Reading a nanobody interface on a DUF3553 protein, one change at a time

The surface this nanobody covers is made of several strands, their neighboring loops and part of a helix, and it mixes charged side chains with hydrophobic and aromatic ones. It belongs to a DUF3553 domain-containing protein from Bacteroidota. Every structure and binding effect described here is computed, and none has been measured.

Target sequence: MVEHTPSSDFVASDTSGLKEGDKVEHQKFGFGVVIKMEGAAHNPIATVKFDQNGEKKIMLNYAKLRIL

Starting nanobody: QVQLQESGGGLVQAGGSLRLSCAASGNLFNLVRMGWYRQAPGKERELVAGIFSGGVTDYADSVKGRFTISRDNAKNTVYLQMNSLKPEDTAVYYCAVLILKDPRVGILKQYWGQGTQVTVSS

A model of the two together, with the target as the first chain:
């Protein structure tokens, strides 16, 4: 795992409109592209292919993502 | 650390039904979702149905109204009732369990069963 230093003004985005193909920053895993969305609206799960940390499944209720 | 035992696959004619079962054992602390994925030859593995520990379900659009996921909490067992089967449903079906590994960052780990073949003939 490659440690990511978040942008100095990192603010998590509203992810309700997040979709496949969106580019994101995760505070720990860095930059990546959403390759799959799943789960109900109450439990959205994104699979993100991070540039330096591979694919991760992220439960969005527990994660902070910035949409680029 | 998590073991999944699948059963219920087989050969069935179009329009028929099958019921898949998957029993989970091992360390199930922070279990978030149990469910089923499928993979047809030459295609990527796709979610079929999932059930969250709170009872909320999600389904692929292609199976809504035909497939029903359910769970027996006492047995840590998930079931997939598959009705009105079509040849397009032919795939290896994988039981899957999602565990919340680190709630501070939302990271999940998915555990997989060995897969069970479902073949729907025309």

Residues are numbered sequentially along each chain, without an antibody numbering scheme. All changes are made in the binder. Each step is compared with the reference, the best design so far, which is replaced only when a step improves on it.

Q: The binder's V105, in CDR3, packs against the target's H26 and K28 and makes a backbone hydrogen bond to H26. True or false: V105T would boost predicted affinity.

A: True, predicted affinity goes up, and V105T enters the reference. T105 keeps those contacts and adds packing on the target's F29. Threonine has valine's branched shape with a hydroxyl replacing one methyl, which probably suits this partly polar site.

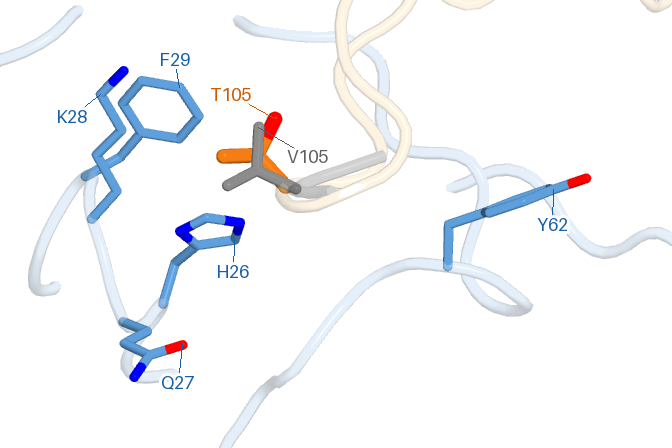
V105T near the target's H26, K28 and F29, with the old side chain gray, the new one orange and target residues blue. Throughout, dashed lines are the polar contacts of just the one model drawn; a bond that most other predictions lack is treated as absent in the text.

Q: In CDR3, L98 only grazes the target's I45 and K57, while G106 makes a backbone hydrogen bond with its M59. How does L98E+G106L look for predicted binding?

A: Poor; modelled binding deteriorates, so the reference stands. E98 forms a salt bridge with K57 but lies near the target's like-charged E38. L106 keeps the backbone bond and packs on the target's M59, Y62 and A63, yet the binder's L100 and P103 leave Y62, and T105 loses its bond to H26. Bulk at 106 may displace the loop, though either change could be responsible.

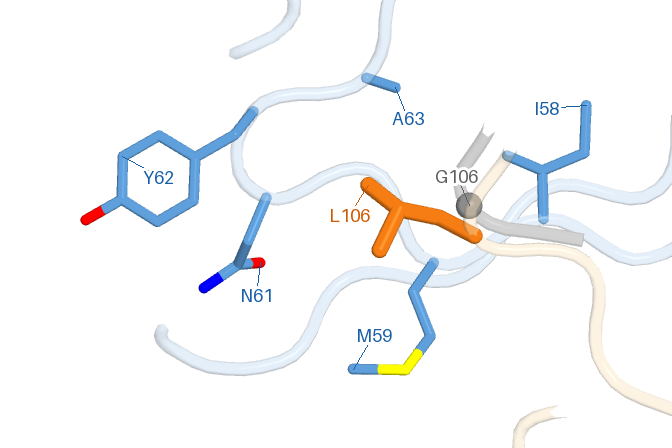
G106L beside the target's M59, Y62 and A63.

Q: N30, in CDR1, has no lasting contact with the target. Does N30G confer improved recognition in the model?

A: No; predicted recognition is essentially unaffected, and the change is set aside. G30 makes no steady contact either, so the interface apparently has little use for this side chain.

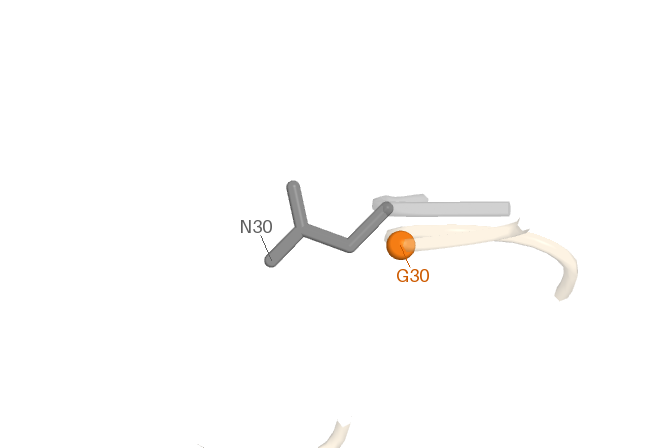
N30G, with no target residue close enough to be drawn.

Q: L98 brushes the target's I45 and K57, and K101, also in CDR3, makes no steady contact. True or false: L98D+K101I would raise computed affinity.

A: True, computed affinity rises, and both changes join the reference. D98 forms a salt bridge with K57, while I101 stays off the target. The binder's R33 gains packing on I45, though it now lies near the positive K57, and its Y37 packs on E38. The shorter aspartate may reach K57 without the repulsion from E38 that glutamate seemed to meet, but this step cannot divide the credit between its changes.

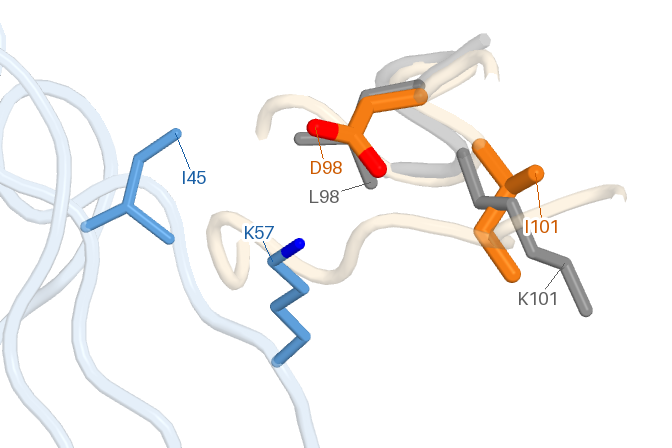
L98D+K101I with the target's I45 and K57.

Q: In CDR2, F52 rests on the target's G39, N43, I45 and M59, and D58 packs on G39 and hydrogen-bonds to its backbone. What is the predicted outlook for F52S+D58Y?

A: Very poor; modelled binding deteriorates sharply, and the pair is dropped. The binder has no reliable placement, so new contacts cannot be read. Losing a broad hydrophobic ring could hurt, as could replacing a small hydrogen-bond acceptor with a bulky tyrosine.

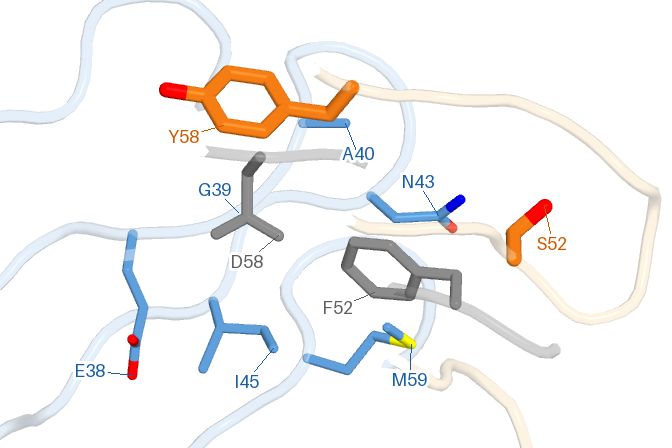
F52S+D58Y with the target's G39, N43, I45 and M59.

Q: D58 bonds to the backbone of the target's G39, and T105 lies against its H26, K28 and F29. Is D58T+T105S expected to improve recognition?

A: No, predicted recognition worsens greatly, and neither change is kept. T58 touches the target's A40 but loses the G39 bond. S105 retains its backbone bond and F29 contact but no longer packs on H26 or K28. The binder's framework residues Y37 and L47 also lose contacts, and a new salt bridge from its D102 to K28 evidently does not compensate. Both sites give something up, so the cost may be shared.

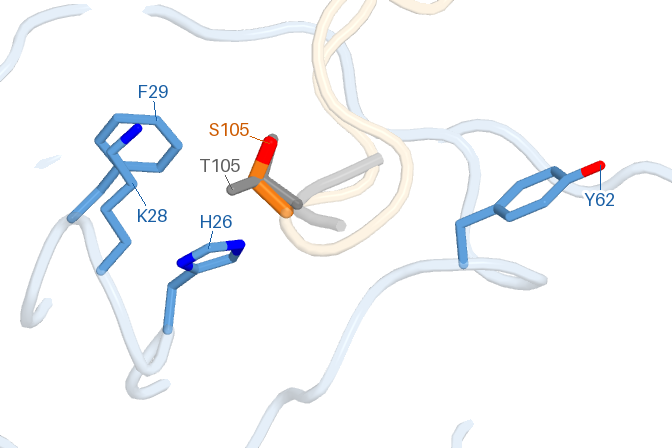
T105S near the target's H26, K28 and F29.

Q: V56, in CDR2, skims the target's A40 and N43, and L100, in CDR3, packs on its Y62. True or false: V56I+L100S would strengthen modelled binding.

A: False; predicted affinity goes down, and the reference is retained. I56 is as marginal as valine was, whereas S100 loses steady contact and the binder's P103 also leaves Y62. Uncovering that aromatic ring is the likelier cause, although it is not tested separately.

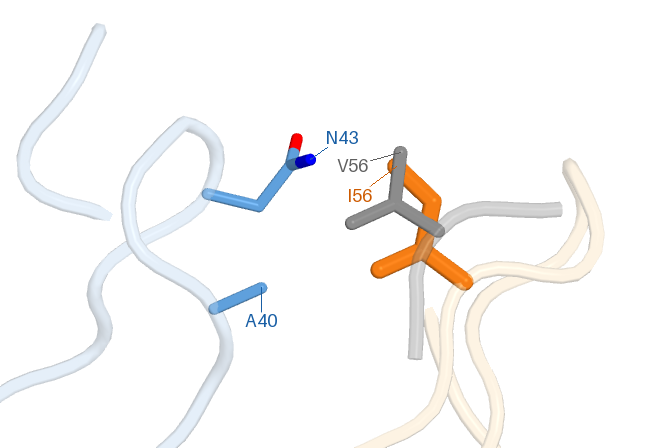
V56I near the target's A40 and N43.

Q: L100 leans on the target's Y62, and G106 pairs with the backbone of its M59. How does L100F+G106I look for computed binding?

A: Very poor; predicted binding falls steeply, and both changes are discarded. No trustworthy arrangement of the complex emerges. Both steps that enlarge G106 lose ground, suggesting limited room there, but each carries a second change, and the phenylalanine could also be at fault.

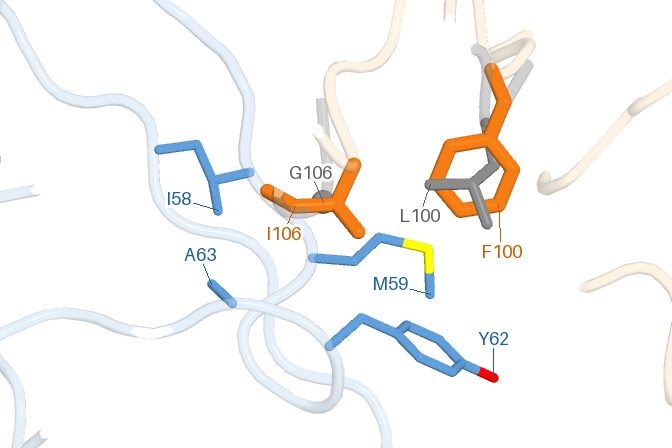
L100F+G106I with the target's I58, M59, Y62 and A63.

Q: V32, in CDR1, packs on the target's M59. Does V32I improve predicted recognition?

A: No; modelled recognition is about the same, so valine stays. I32 packs on the same methionine, and its extra carbon appears to find nothing further to hold.

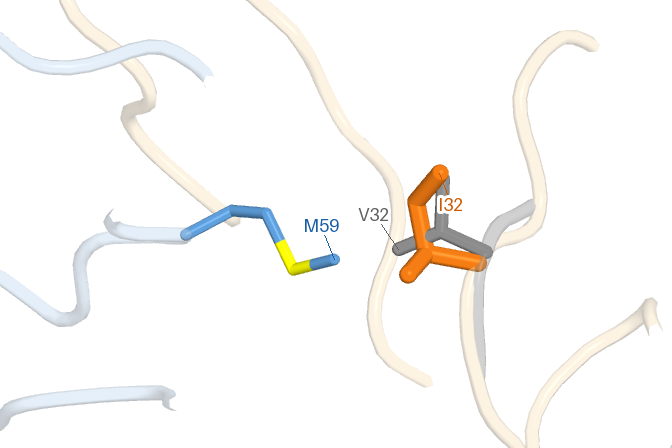
V32I beside the target's M59.

Q: V56 lies just within reach of the target's A40 and N43. True or false: V56T would increase predicted affinity.

A: False; predicted affinity stays about level, and the change is not adopted. T56 does gain a hydrogen bond to the target's H42. At the rim of an interface, such a bond may do little more than replace one with water.

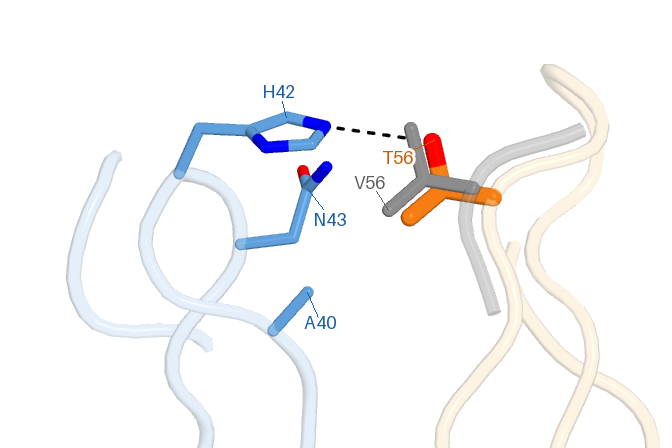
V56T near the target's A40, H42 and N43.

Q: I107, in CDR3, packs on the target's F29, K56 and I58. How does I107L look for binding in the model?

A: Promising: predicted binding improves, and I107L enters the reference. L107 keeps F29 and K56 while giving up I58, and the binder's D102 gains a salt bridge with the target's K28. Moving the side chain's branch outward may let the loop settle more comfortably while preserving hydrophobic contact.

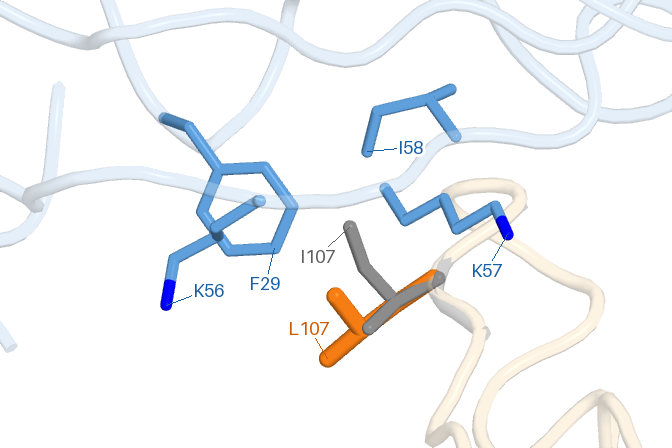
I107L among the target's F29, K56 and I58.

Q: L107 now sits against the target's F29 and K56. Does L107Q confer better predicted recognition?

A: No, predicted recognition worsens, and leucine remains. Q107 keeps F29 but loses K56, despite a new hydrogen bond from the binder's Q110 to the target's K57. A polar amide is probably a poorer partner for an aromatic ring and the hydrocarbon stem of a lysine.

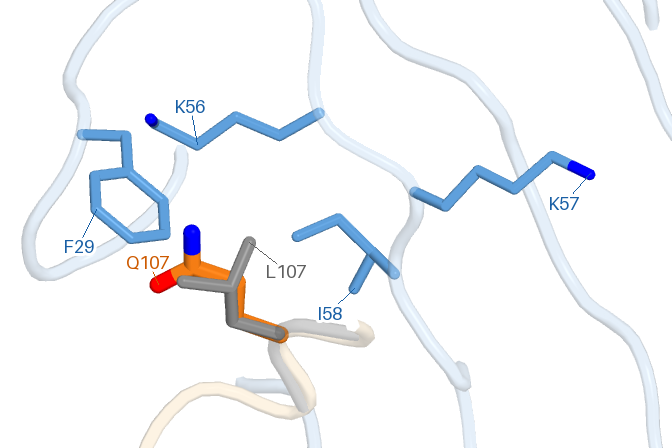
L107Q among the target's F29, K56 and I58.

Q: R33, in CDR1, forms a salt bridge with the target's E38 and packs on I45, but lies near the like-charged K57. True or false: R33I would boost computed affinity.

A: False; computed affinity drops heavily, so arginine stays. I33 still packs on I45, but the salt bridge is gone. The binder's Y37 loses its packing on E38 and its bond to K57, and F52 leaves M59. Pairing with E38 seems to be worth much more than any relief from repulsion.

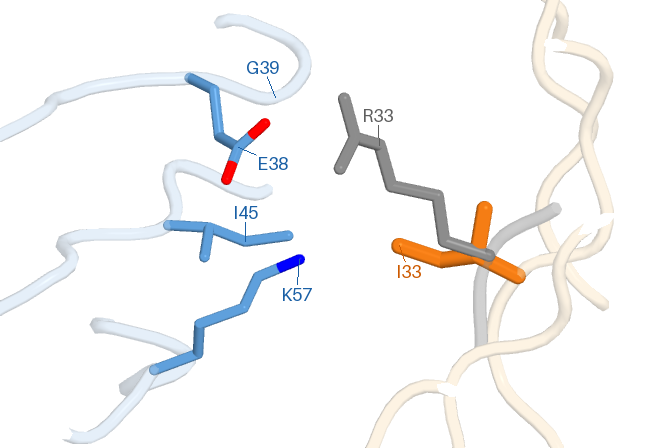
R33I with the target's E38, I45 and K57.

Q: F52 covers the target's G39, N43, I45 and M59. What is the outlook for modelled binding with F52M?

A: Unremarkable, with predicted binding about unchanged, and phenylalanine is retained. M52 keeps N43 and I45 but loses the other two, while the binder's V56 gains packing on H42. A sizeable hydrophobic side chain seems sufficient here, even without a ring.

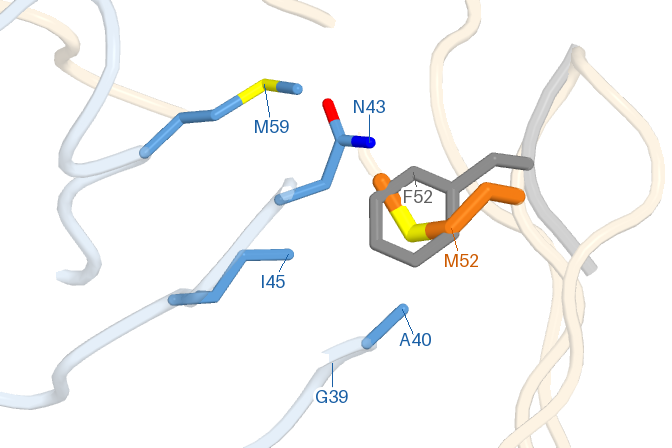
F52M with the target's G39, N43, I45 and M59.

Q: T105 packs on the target's H26, K28 and F29, and L107 on its F29 and K56. Is recognition expected to improve with T105L+L107I?

A: No, predicted recognition becomes far worse, and the pair is dropped. L105 loses F29, I107 touches only F29, and the salt bridge from the binder's D102 to K28 disappears. Restoring isoleucine undoes an earlier gain, and leucine may be too large at 105, but their shares of the loss are unknown.

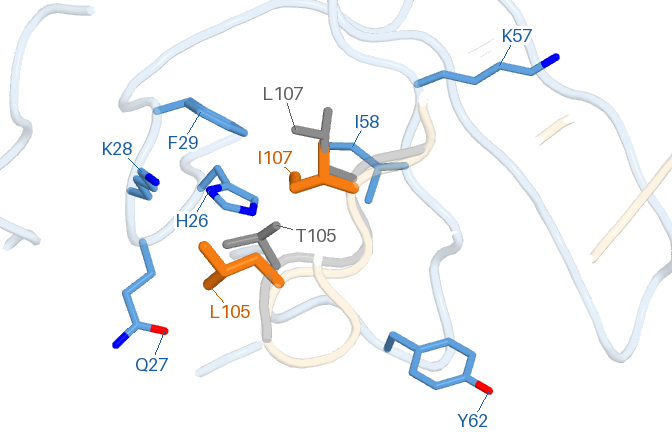
T105L+L107I with the target's H26, K28 and F29.

Q: R33 pairs with the target's E38 and rests on I45, close to K57. True or false: R33L would raise predicted affinity.

A: False; predicted affinity falls sharply, and the reference stands. L33 hardly reaches I45, the salt bridge is lost, and the binder's Y37 stops packing on E38. Two hydrophobic replacements now give similar results, which points to arginine's charge and reach as what matters.

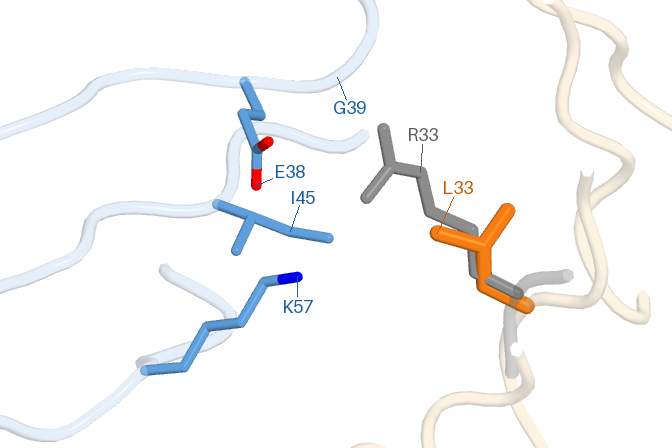
R33L with the target's E38, I45 and K57.

The best design overall is V105T+L98D+K101I+I107L. Its predicted binding is far better than that of the starting nanobody, and its interface is modelled with confidence.

Final nanobody: QVQLQESGGGLVQAGGSLRLSCAASGNLFNLVRMGWYRQAPGKERELVAGIFSGGVTDYADSVKGRFTISRDNAKNTVYLQMNSLKPEDTAVYYCAVDILIDPRTGLLKQYWGQGTQVTVSS

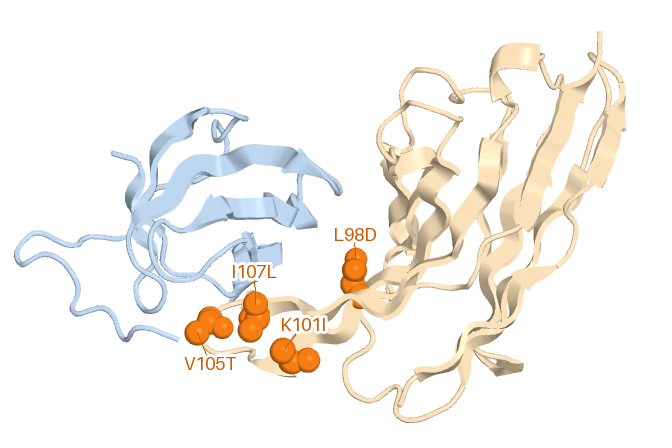
The final complex, with the target pale blue, the binder pale orange and the side chains that differ from the start as orange spheres.

For this target, the predictions favor matched charges across the strands: arginine at binder position 33 for the target's E38 and, with less certainty, aspartate at 98 for its K57. Near the target's F29 they favor closely fitted side chains, with threonine at binder position 105 and leucine at 107. The best model also has the binder's Y37 bonded to E38 and K57, D102 paired with K28, and G106 and L108 bonded to the backbone of M59 and K57, respectively.

The predictions accept phenylalanine or methionine at binder position 52, over the target's I45. They lean toward keeping D58 against the target's G39, L100 against its Y62 and glycine at 106, although those positions are changed only in pairs. The changes tried alone at 30, 32 and 56 make little difference. What they most clearly disfavor is a hydrophobic replacement for R33 or a polar glutamine at 107, with bulk at 106 and a smaller or larger side chain at 105 as further likely hazards.